# Mutating a minibinder against alkylhydroperoxidase

Target, alkylhydroperoxidase: MMERISLSNVGDTKFQKLLGHNSDILHSWSTLEDTLYNTGTLSAELKEQVRRTLAYGNECPYCMAKGRPDDVQKAEEIGVAVTFAHTFVHDRKAIDDTMFHVLKQYWTEKEIVELCAYVCFITASQQLGFLFQLQPN

Starting binder: MARFDEILERGAERFLELARRHPEKLEDIYHKLFPELYARVLKTASKEEAREFVREFVELIGDLLAEERRAYEERRRRQ

Computed backbone of the complex, before any changes:
Amino acid sequence: MMERISLSNVGDTKFQKLLGHNSDILHSWSTLEDTLYNTGTLSAELKEQVRRTLAYGNECPYCMAKGRPDDVQKAEEIGVAVTFAHTFVHDRKAIDDTMFHVLKQYWTEKEIVELCAYVCFITASQQLGFLFQLQPN
Amino acid sequence: MARFDEILERGAERFLELARRHPEKLEDIYHKLFPELYARVLKTASKEEAREFVREFVELIGDLLAEERRAYEERRRRQ
Repeated sequence: MMERISLSNVGDTKFQKLLGHNSDILHSWSTLEDTLYNTGTLSAELKEQVRRTLAYGNECPYCMAKGRPDDVQKAEEIGVAVTFAHTFVHDRKAIDDTMFHVLKQYWTEKEIVELCAYVCFITASQQLGFLFQLQPN
Repeated sequence: MARFDEILERGAERFLELARRHPEKLEDIYHKLFPELYARVLKTASKEEAREFVREFVELIGDLLAEERRAYEERRRRQ
């Protein structure tokens, strides 16, 4: 197998080709993805470590093939973001005021909104990967 | 400075105890331990002390996580 839905011929990656069955959805999804990757001051390294953390919790085979997050985070703010992402995907009810107190030590409210939007967006993408059983290349 | 060393020391002991019993859950143990210990620090810490605690947790217990993962993967390779 096998993905549960055949790939369209619209889009470049396997994920895009699944969404490409509706090109309007693919376009809007890709535009938001580009915005979230390019906005704010969150580093590319932080976003990658968060994405890897979420992939294992969301069980998207395609997404997990990119590897595990690092065991030791070199920067404490990346460690905090990874703990936030891990908690979100494995035990969301454990996210509370204490967790947000930690986030506020490292980021402005604007940046926290950006982190949360990124986490939710990546989760939606990876849950689509799970639903379709999207396989690595 | 050394104000939260006892919390970190007991946290490291707790991490190792749980990691040895459930080595397949190393990340979950690590990420659940952090907010638990932070909540104790938050009760009395200044902002600077709280950030220092986070730094020390990531370094100390992060190193323990990496060591325990290497040991676990080595044992699995030999089975």

All structures and outcomes here come from computation, not from an assay.

## Variant 1: H31S

For H31S, predicted binding is greatly weakened relative to the starting sequence. Binder His31, on helix 2, rests against target Val82, Thr83 and His86 and hydrogen-bonds to Thr83. Serine is probably too short to span this patch, and the variant cannot be placed reliably on the target.

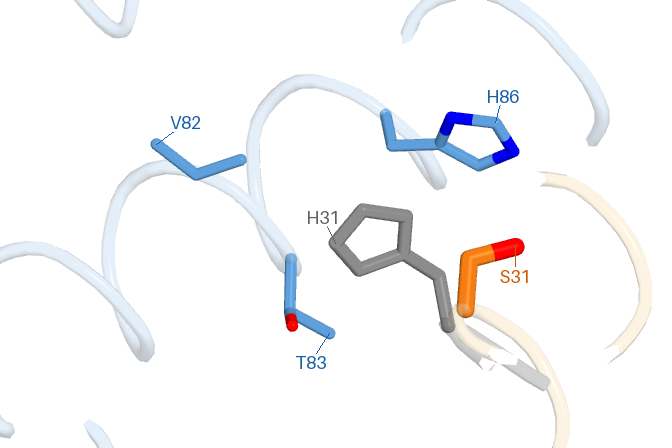
H31S overlaid on the parent pose, with the old side chain gray, the new one orange, and target Val82, Thr83 and His86 blue. Each close-up shows one of several predicted models, with close polar atoms joined by dashes; the text goes by what most predictions agree on, which may be fewer bonds.

## Variant 2: D28S, F34V, L65N

The D28S/F34V/L65N variant is predicted to bind far worse. In the parent sequence, Asp28 hydrogen-bonds to target His86, Phe34 contacts target Val102, and Leu65 meets target Asp71. No dependable binding mode remains, and the loss cannot be assigned to any one mutation.

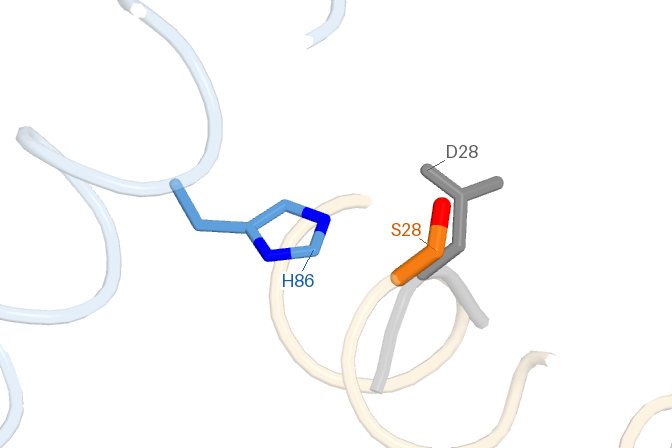
D28S overlaid on the parent pose, beside target His86.

## Variant 3: E27D, Y38H, R51M

Together, E27D, Y38H and R51M sharply lower computed affinity. Originally, binder Glu27 pairs with target Arg68, binder Tyr38 lies against target His101 and Val102, and binder Arg51 hydrogen-bonds to the target backbone at Gln105. Shorter side chains may miss these partners, but the complex is too uncertain to tell.

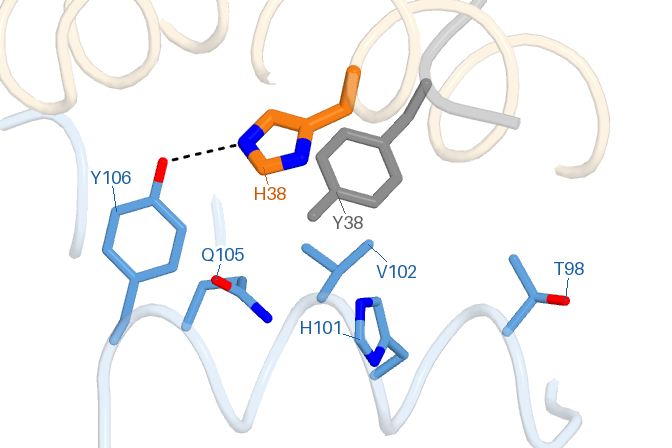
Y38H near target His101, Val102 and Gln105.

## Variant 4: L65K

With L65K, predicted affinity increases over the parent sequence. Binder Leu65, on helix 3, sets a nonpolar group against Asp71 in a target loop. Lysine hydrogen-bonds to that residue's backbone, and its positive charge plausibly suits the nearby carboxylate. Although binder Glu27 loses its salt bridge to target Arg68, L65K is carried forward.

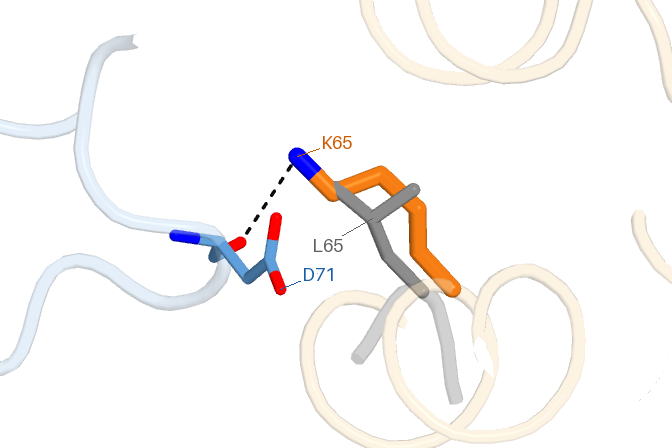
L65K beside target Asp71.

## Variant 5: P35L

After P35L, modelled binding is reduced. Binder Pro35, on helix 2, only grazes target Thr98, whereas leucine reaches target Thr83 and Met99. However, binder Tyr38 and Arg51 lose their packing against target His101 and Gln105, respectively, which may outweigh the gain. Proline stays.

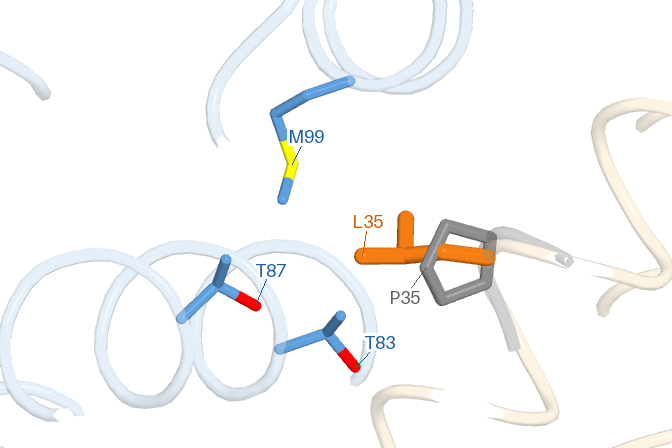
P35L near target Thr83, Thr87 and Met99.

## Variant 6: V58F

V58F leaves the binder's predicted hold tighter. In the current parent sequence, Val58 on helix 3 merely brushes target Gln73. Phenylalanine extends across target Glu76, Gly79 and Val80, probably filling space that valine cannot reach. Binder Tyr38 also gains a hydrogen bond to target Gln105. V58F joins L65K in the parent sequence.

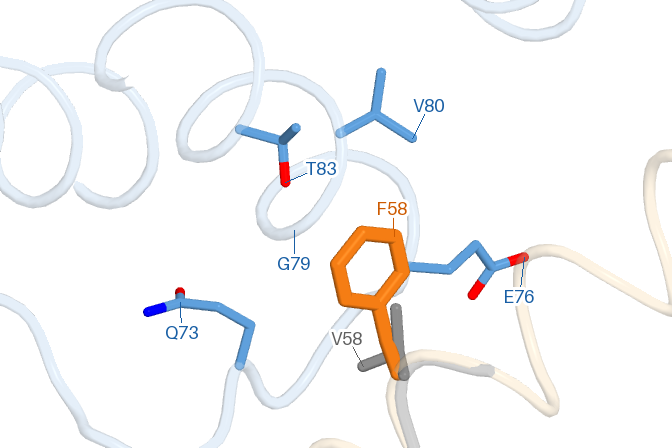
V58F near target Glu76, Gly79 and Val80.

## Variant 7: H31L, P35L, R69H

For H31L, P35L and R69H combined, predicted binding is much weaker, with no trustworthy placement of the binder. Leucine cannot reproduce the hydrogen bond from binder His31 to target Thr83, and mostly neutral histidine is a poor replacement for binder Arg69 in its salt bridge to target Asp71. Either change could contribute, as could P35L.

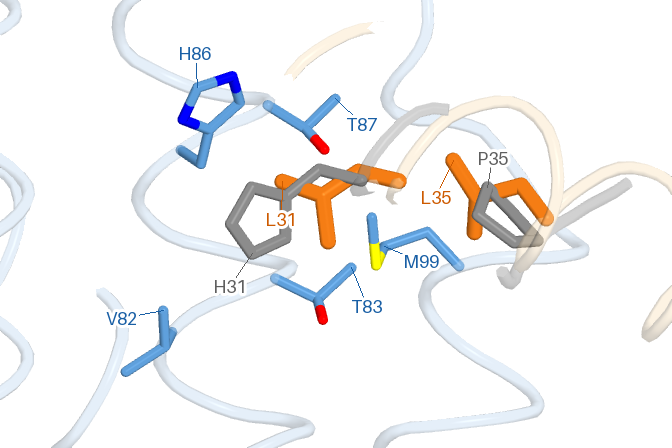
H31L and P35L near target Thr83, His86 and Met99.

## Variant 8: G62R

The G62R variant is expected to bind far worse. Binder Gly62, on helix 3, lies just within reach of target Asp71 and Val72. Arginine might seem a natural partner for the aspartate, yet no convincing complex emerges. There may be too little room for so large a side chain.

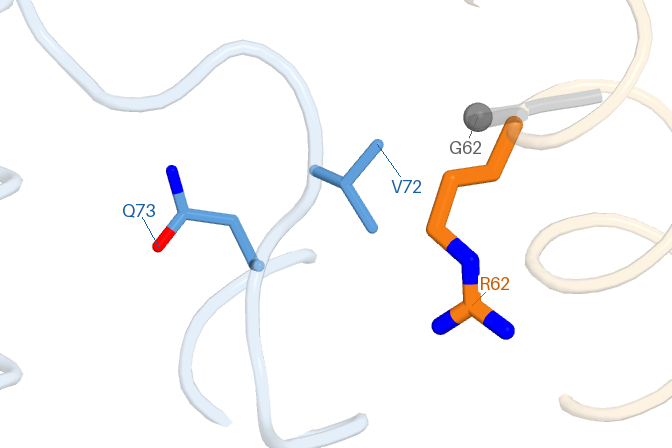
G62R beside target Val72 and Gln73.

## Variant 9: Y38T

Y38T is predicted to be strongly affinity-lowering. Binder Tyr38, on helix 2, covers target His101 and Val102 and hydrogen-bonds to target His101 and Gln105. Threonine keeps only a glancing contact with Val102, and the binder shifts position. A hydroxyl apparently achieves little here without the ring's reach and surface.

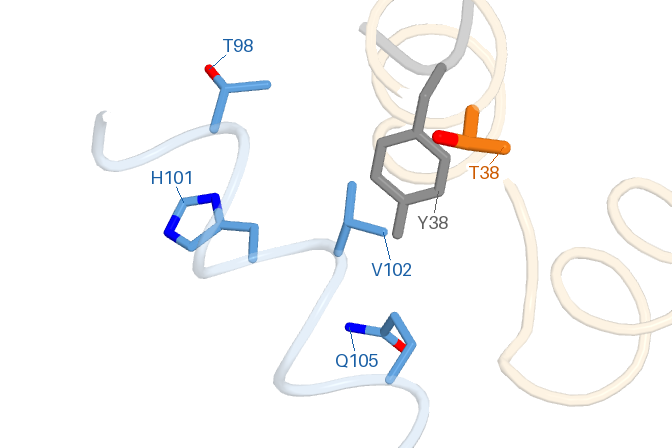
Y38T near target His101, Val102 and Gln105.

## Variant 10: V54A

With V54A, computed affinity roughly matches that of the parent sequence. Binder Val54, on helix 3, touches target Glu76 and Tyr106, while alanine retains only Glu76. Binder Phe34 and Tyr38 trade some contacts for others, perhaps compensating. Valine is retained.

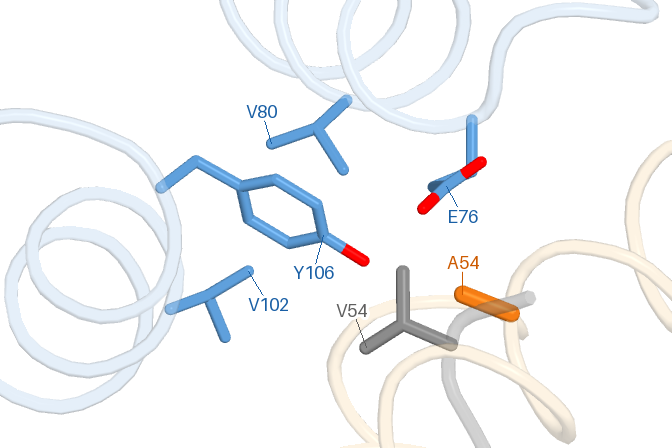
V54A near target Glu76 and Tyr106.

## Variant 11: E27S

Predicted binding falls after E27S. Binder Glu27, on helix 2, sits near the like-charged target Asp71, so removing its charge might be expected to help. Serine, however, only skims target His86, and binder Val54 loses contact with target Glu76. These contacts do not clearly explain the decline.

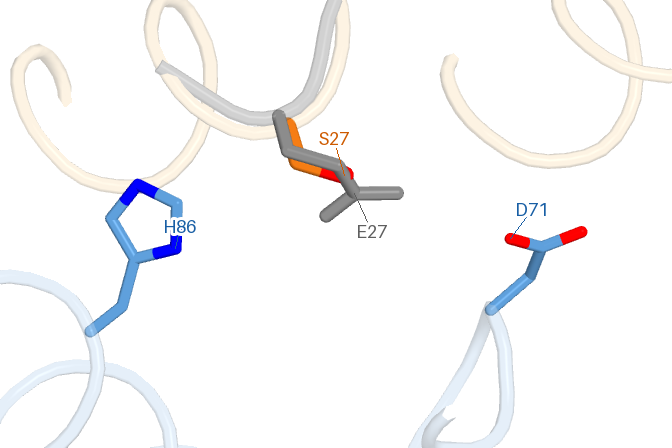
E27S near target Asp71 and His86.

## Variant 12: E27H, H31M, R69D

E27H, H31M and R69D leave the modelled hold far looser and the binder's position unresolved. Methionine lacks the polar ring that binder His31 presents to target Thr83, while R69D puts a negative charge where arginine paired with target Asp71. Both are plausible causes, inseparable here from E27H.

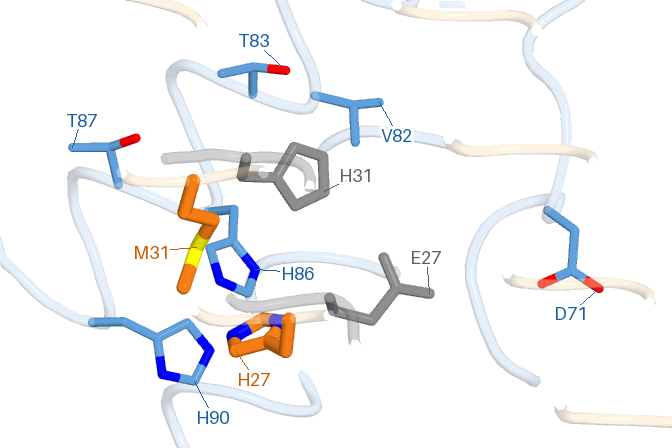
H31M and E27H overlaid on the parent pose, near target Asp71, Thr83 and His86.

## Variant 13: F34Y, P35E, R51V

For F34Y, P35E and R51V together, predicted binding is greatly weakened, and no reliable arrangement is found. The mutations add polar groups where binder Phe34 and Pro35 meet the nonpolar target Val102 and Met99, and remove the binder Arg51 side chain that bonds to target Gln105. Any of these might be responsible.

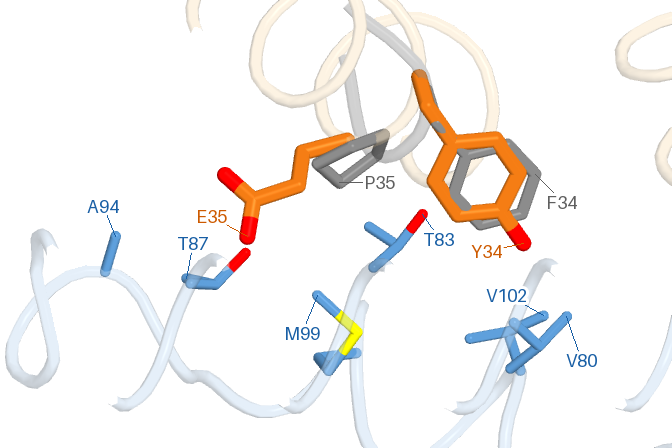
P35E and F34Y overlaid on the parent pose, near target Thr83, Met99 and Val102.

## Variant 14: K32E

The K32E variant is predicted to bind worse. Binder Lys32, on helix 2, makes marginal contact with target Asp91; glutamate finds no stable partner, and binder Tyr38 loses its hydrogen bond to target Gln105. The charge reversal probably turns attraction to Asp91 into repulsion.

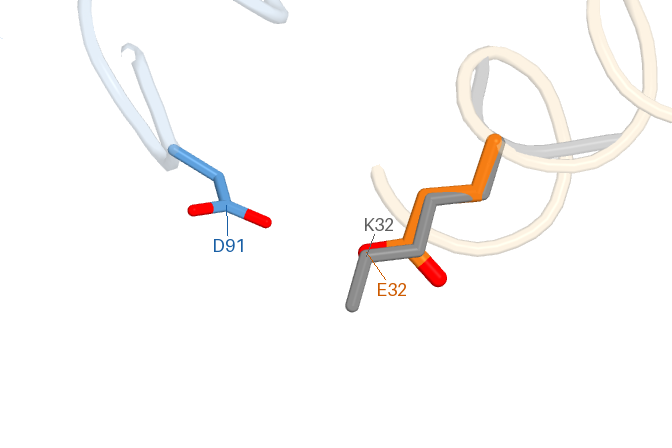
K32E beside target Asp91.

## Variant 15: P35L, L42K, K47R

The combination of P35L, L42K and K47R is computed to be affinity-enhancing. On helix 2, binder Leu35 adds target Thr83 to proline's contact with Met99, and binder Lys42 adds target Thr98 to leucine's contact with His101. On helix 3, binder Arg47 lies against target Gln105 and hydrogen-bonds to its backbone, where lysine hardly made contact. Binder Tyr38 gives up its own bond to Gln105.

All three mutations are carried forward. P35L alone was unfavorable in an earlier parent sequence, so it may depend on context or simply be offset by its companions.

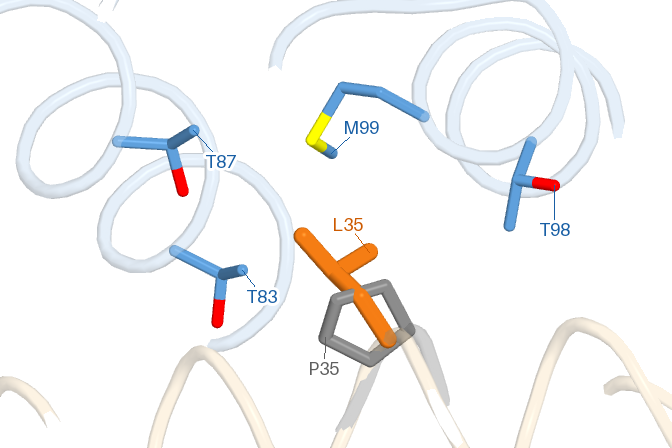
P35L near target Thr83, Thr98 and Met99.

## Variant 16: F58R

With F58R, predicted affinity stays about level with the new parent sequence. Arginine keeps the contact of binder Phe58 with target Glu76, but exchanges target Gly79 and Val80 for hydrogen bonds to the target backbone at Gln73 and Lys74. Polar bonds seem to compensate for lost packing. Phenylalanine is kept.

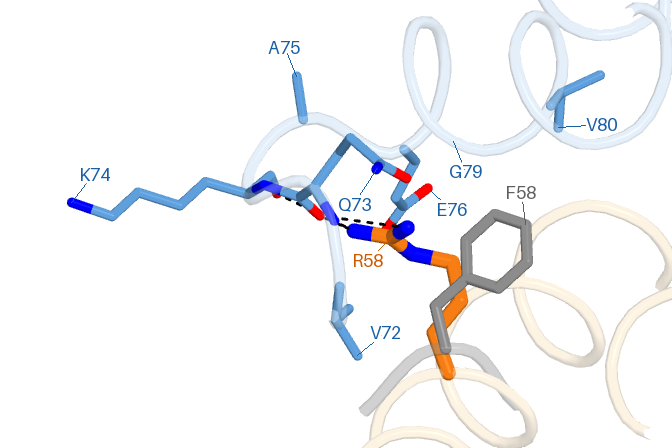
F58R near target Gln73, Lys74 and Glu76.

## Variant 17: R47W

After R47W, computed binding is reduced. Binder Arg47 engages target Gln105; tryptophan spreads over target His101, Lys104 and Gln105 and bonds to Gln105 through its own backbone. Meanwhile, binder Arg51 loses its packing on that glutamine. The bulky ring may gain contacts at its neighbor's expense.

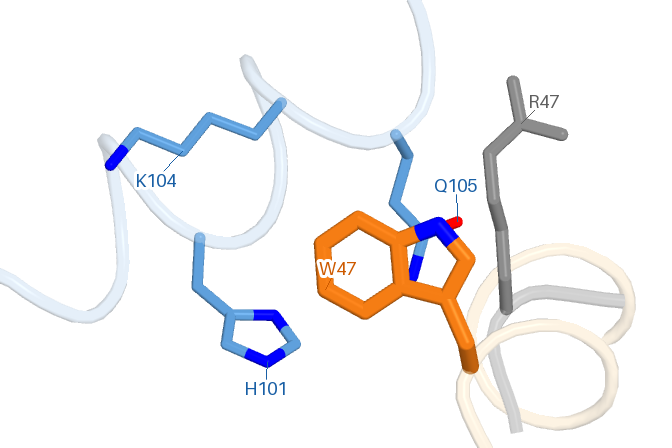
R47W near target His101, Lys104 and Gln105.

## Variant 18: R55K

R55K leaves the predicted hold about as it was. Binder Arg55, on helix 3, both touches target Glu76 and forms a salt bridge with it. Lysine preserves the packing and positive charge without the bridge, suggesting that the close pairing is dispensable. Arginine remains.

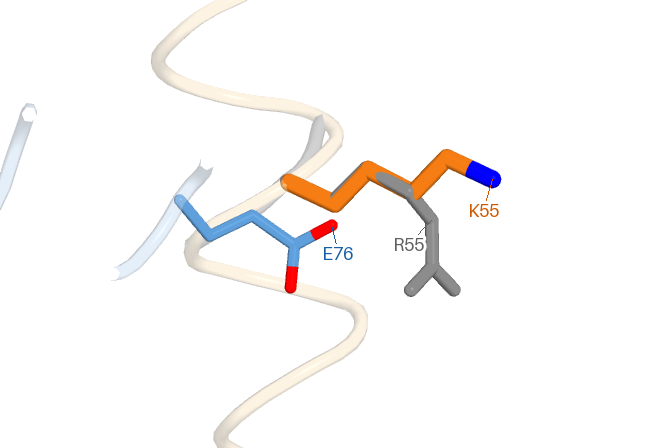
R55K beside target Glu76.

## Variant 19: V54S

For V54S, predicted binding is essentially unchanged. Binder Val54 rests on target Tyr106, whereas serine scarcely reaches it or target Val102. Possibly in compensation, binder Arg51 gains a backbone hydrogen bond to Tyr106, and binder Lys65 and Arg69 settle against target Asp71. The mutation is not adopted.

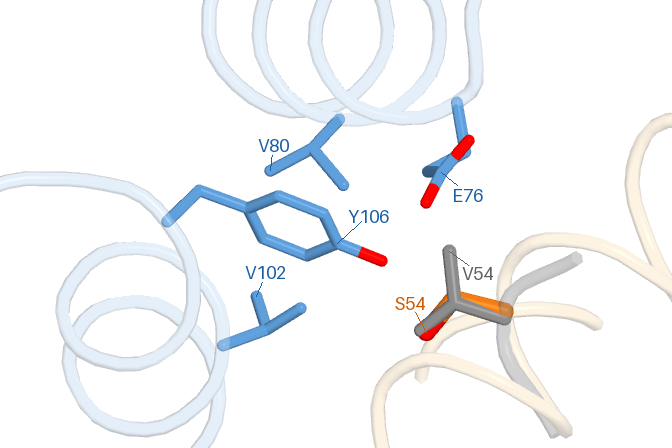
V54S near target Val102 and Tyr106.

## The final design

Variant 15 is the best design overall. It carries P35L, L42K, K47R, V58F and L65K, has a confidently modelled interface, and is predicted to bind far better than the starting binder.

Final binder: MARFDEILERGAERFLELARRHPEKLEDIYHKLFLELYARVKKTASREEAREFVREFFELIGDLKAEERRAYEERRRRQ

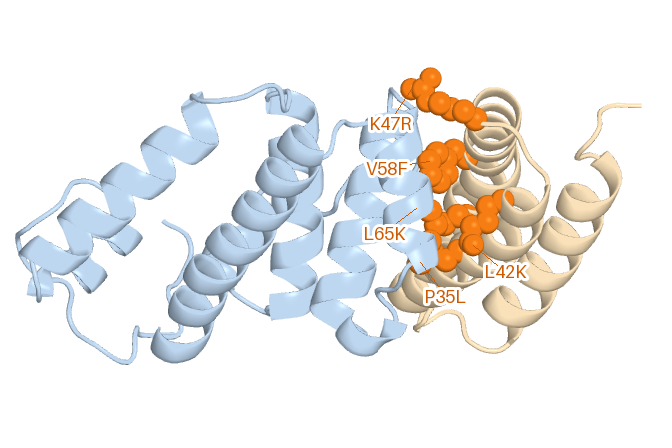
The final complex, with the target pale blue, the binder pale orange, and side chains that differ from the start as orange spheres.

## What the target asks of a binder

On binder helix 2, the predictions favor rings that both pack and hydrogen-bond: His31 against target Val82, Thr83 and His86, and Tyr38 against target His101 and Val102. They also prefer lysine to glutamate at binder position 32, which forms a salt bridge with target Asp91 in the final design.

On binder helix 3, they favor a long side chain at 58, either phenylalanine or arginine, beside target Glu76, and lysine at 65 beside target Asp71. Binder Leu35, Lys42 and Arg47 are supported as a set. Binder position 54 tolerates alanine or serine, and 55 accepts lysine.

The predictions argue against small side chains at binder positions 31 and 38, arginine at 62, tryptophan at 47, serine at 27, and a negative charge facing target Asp91.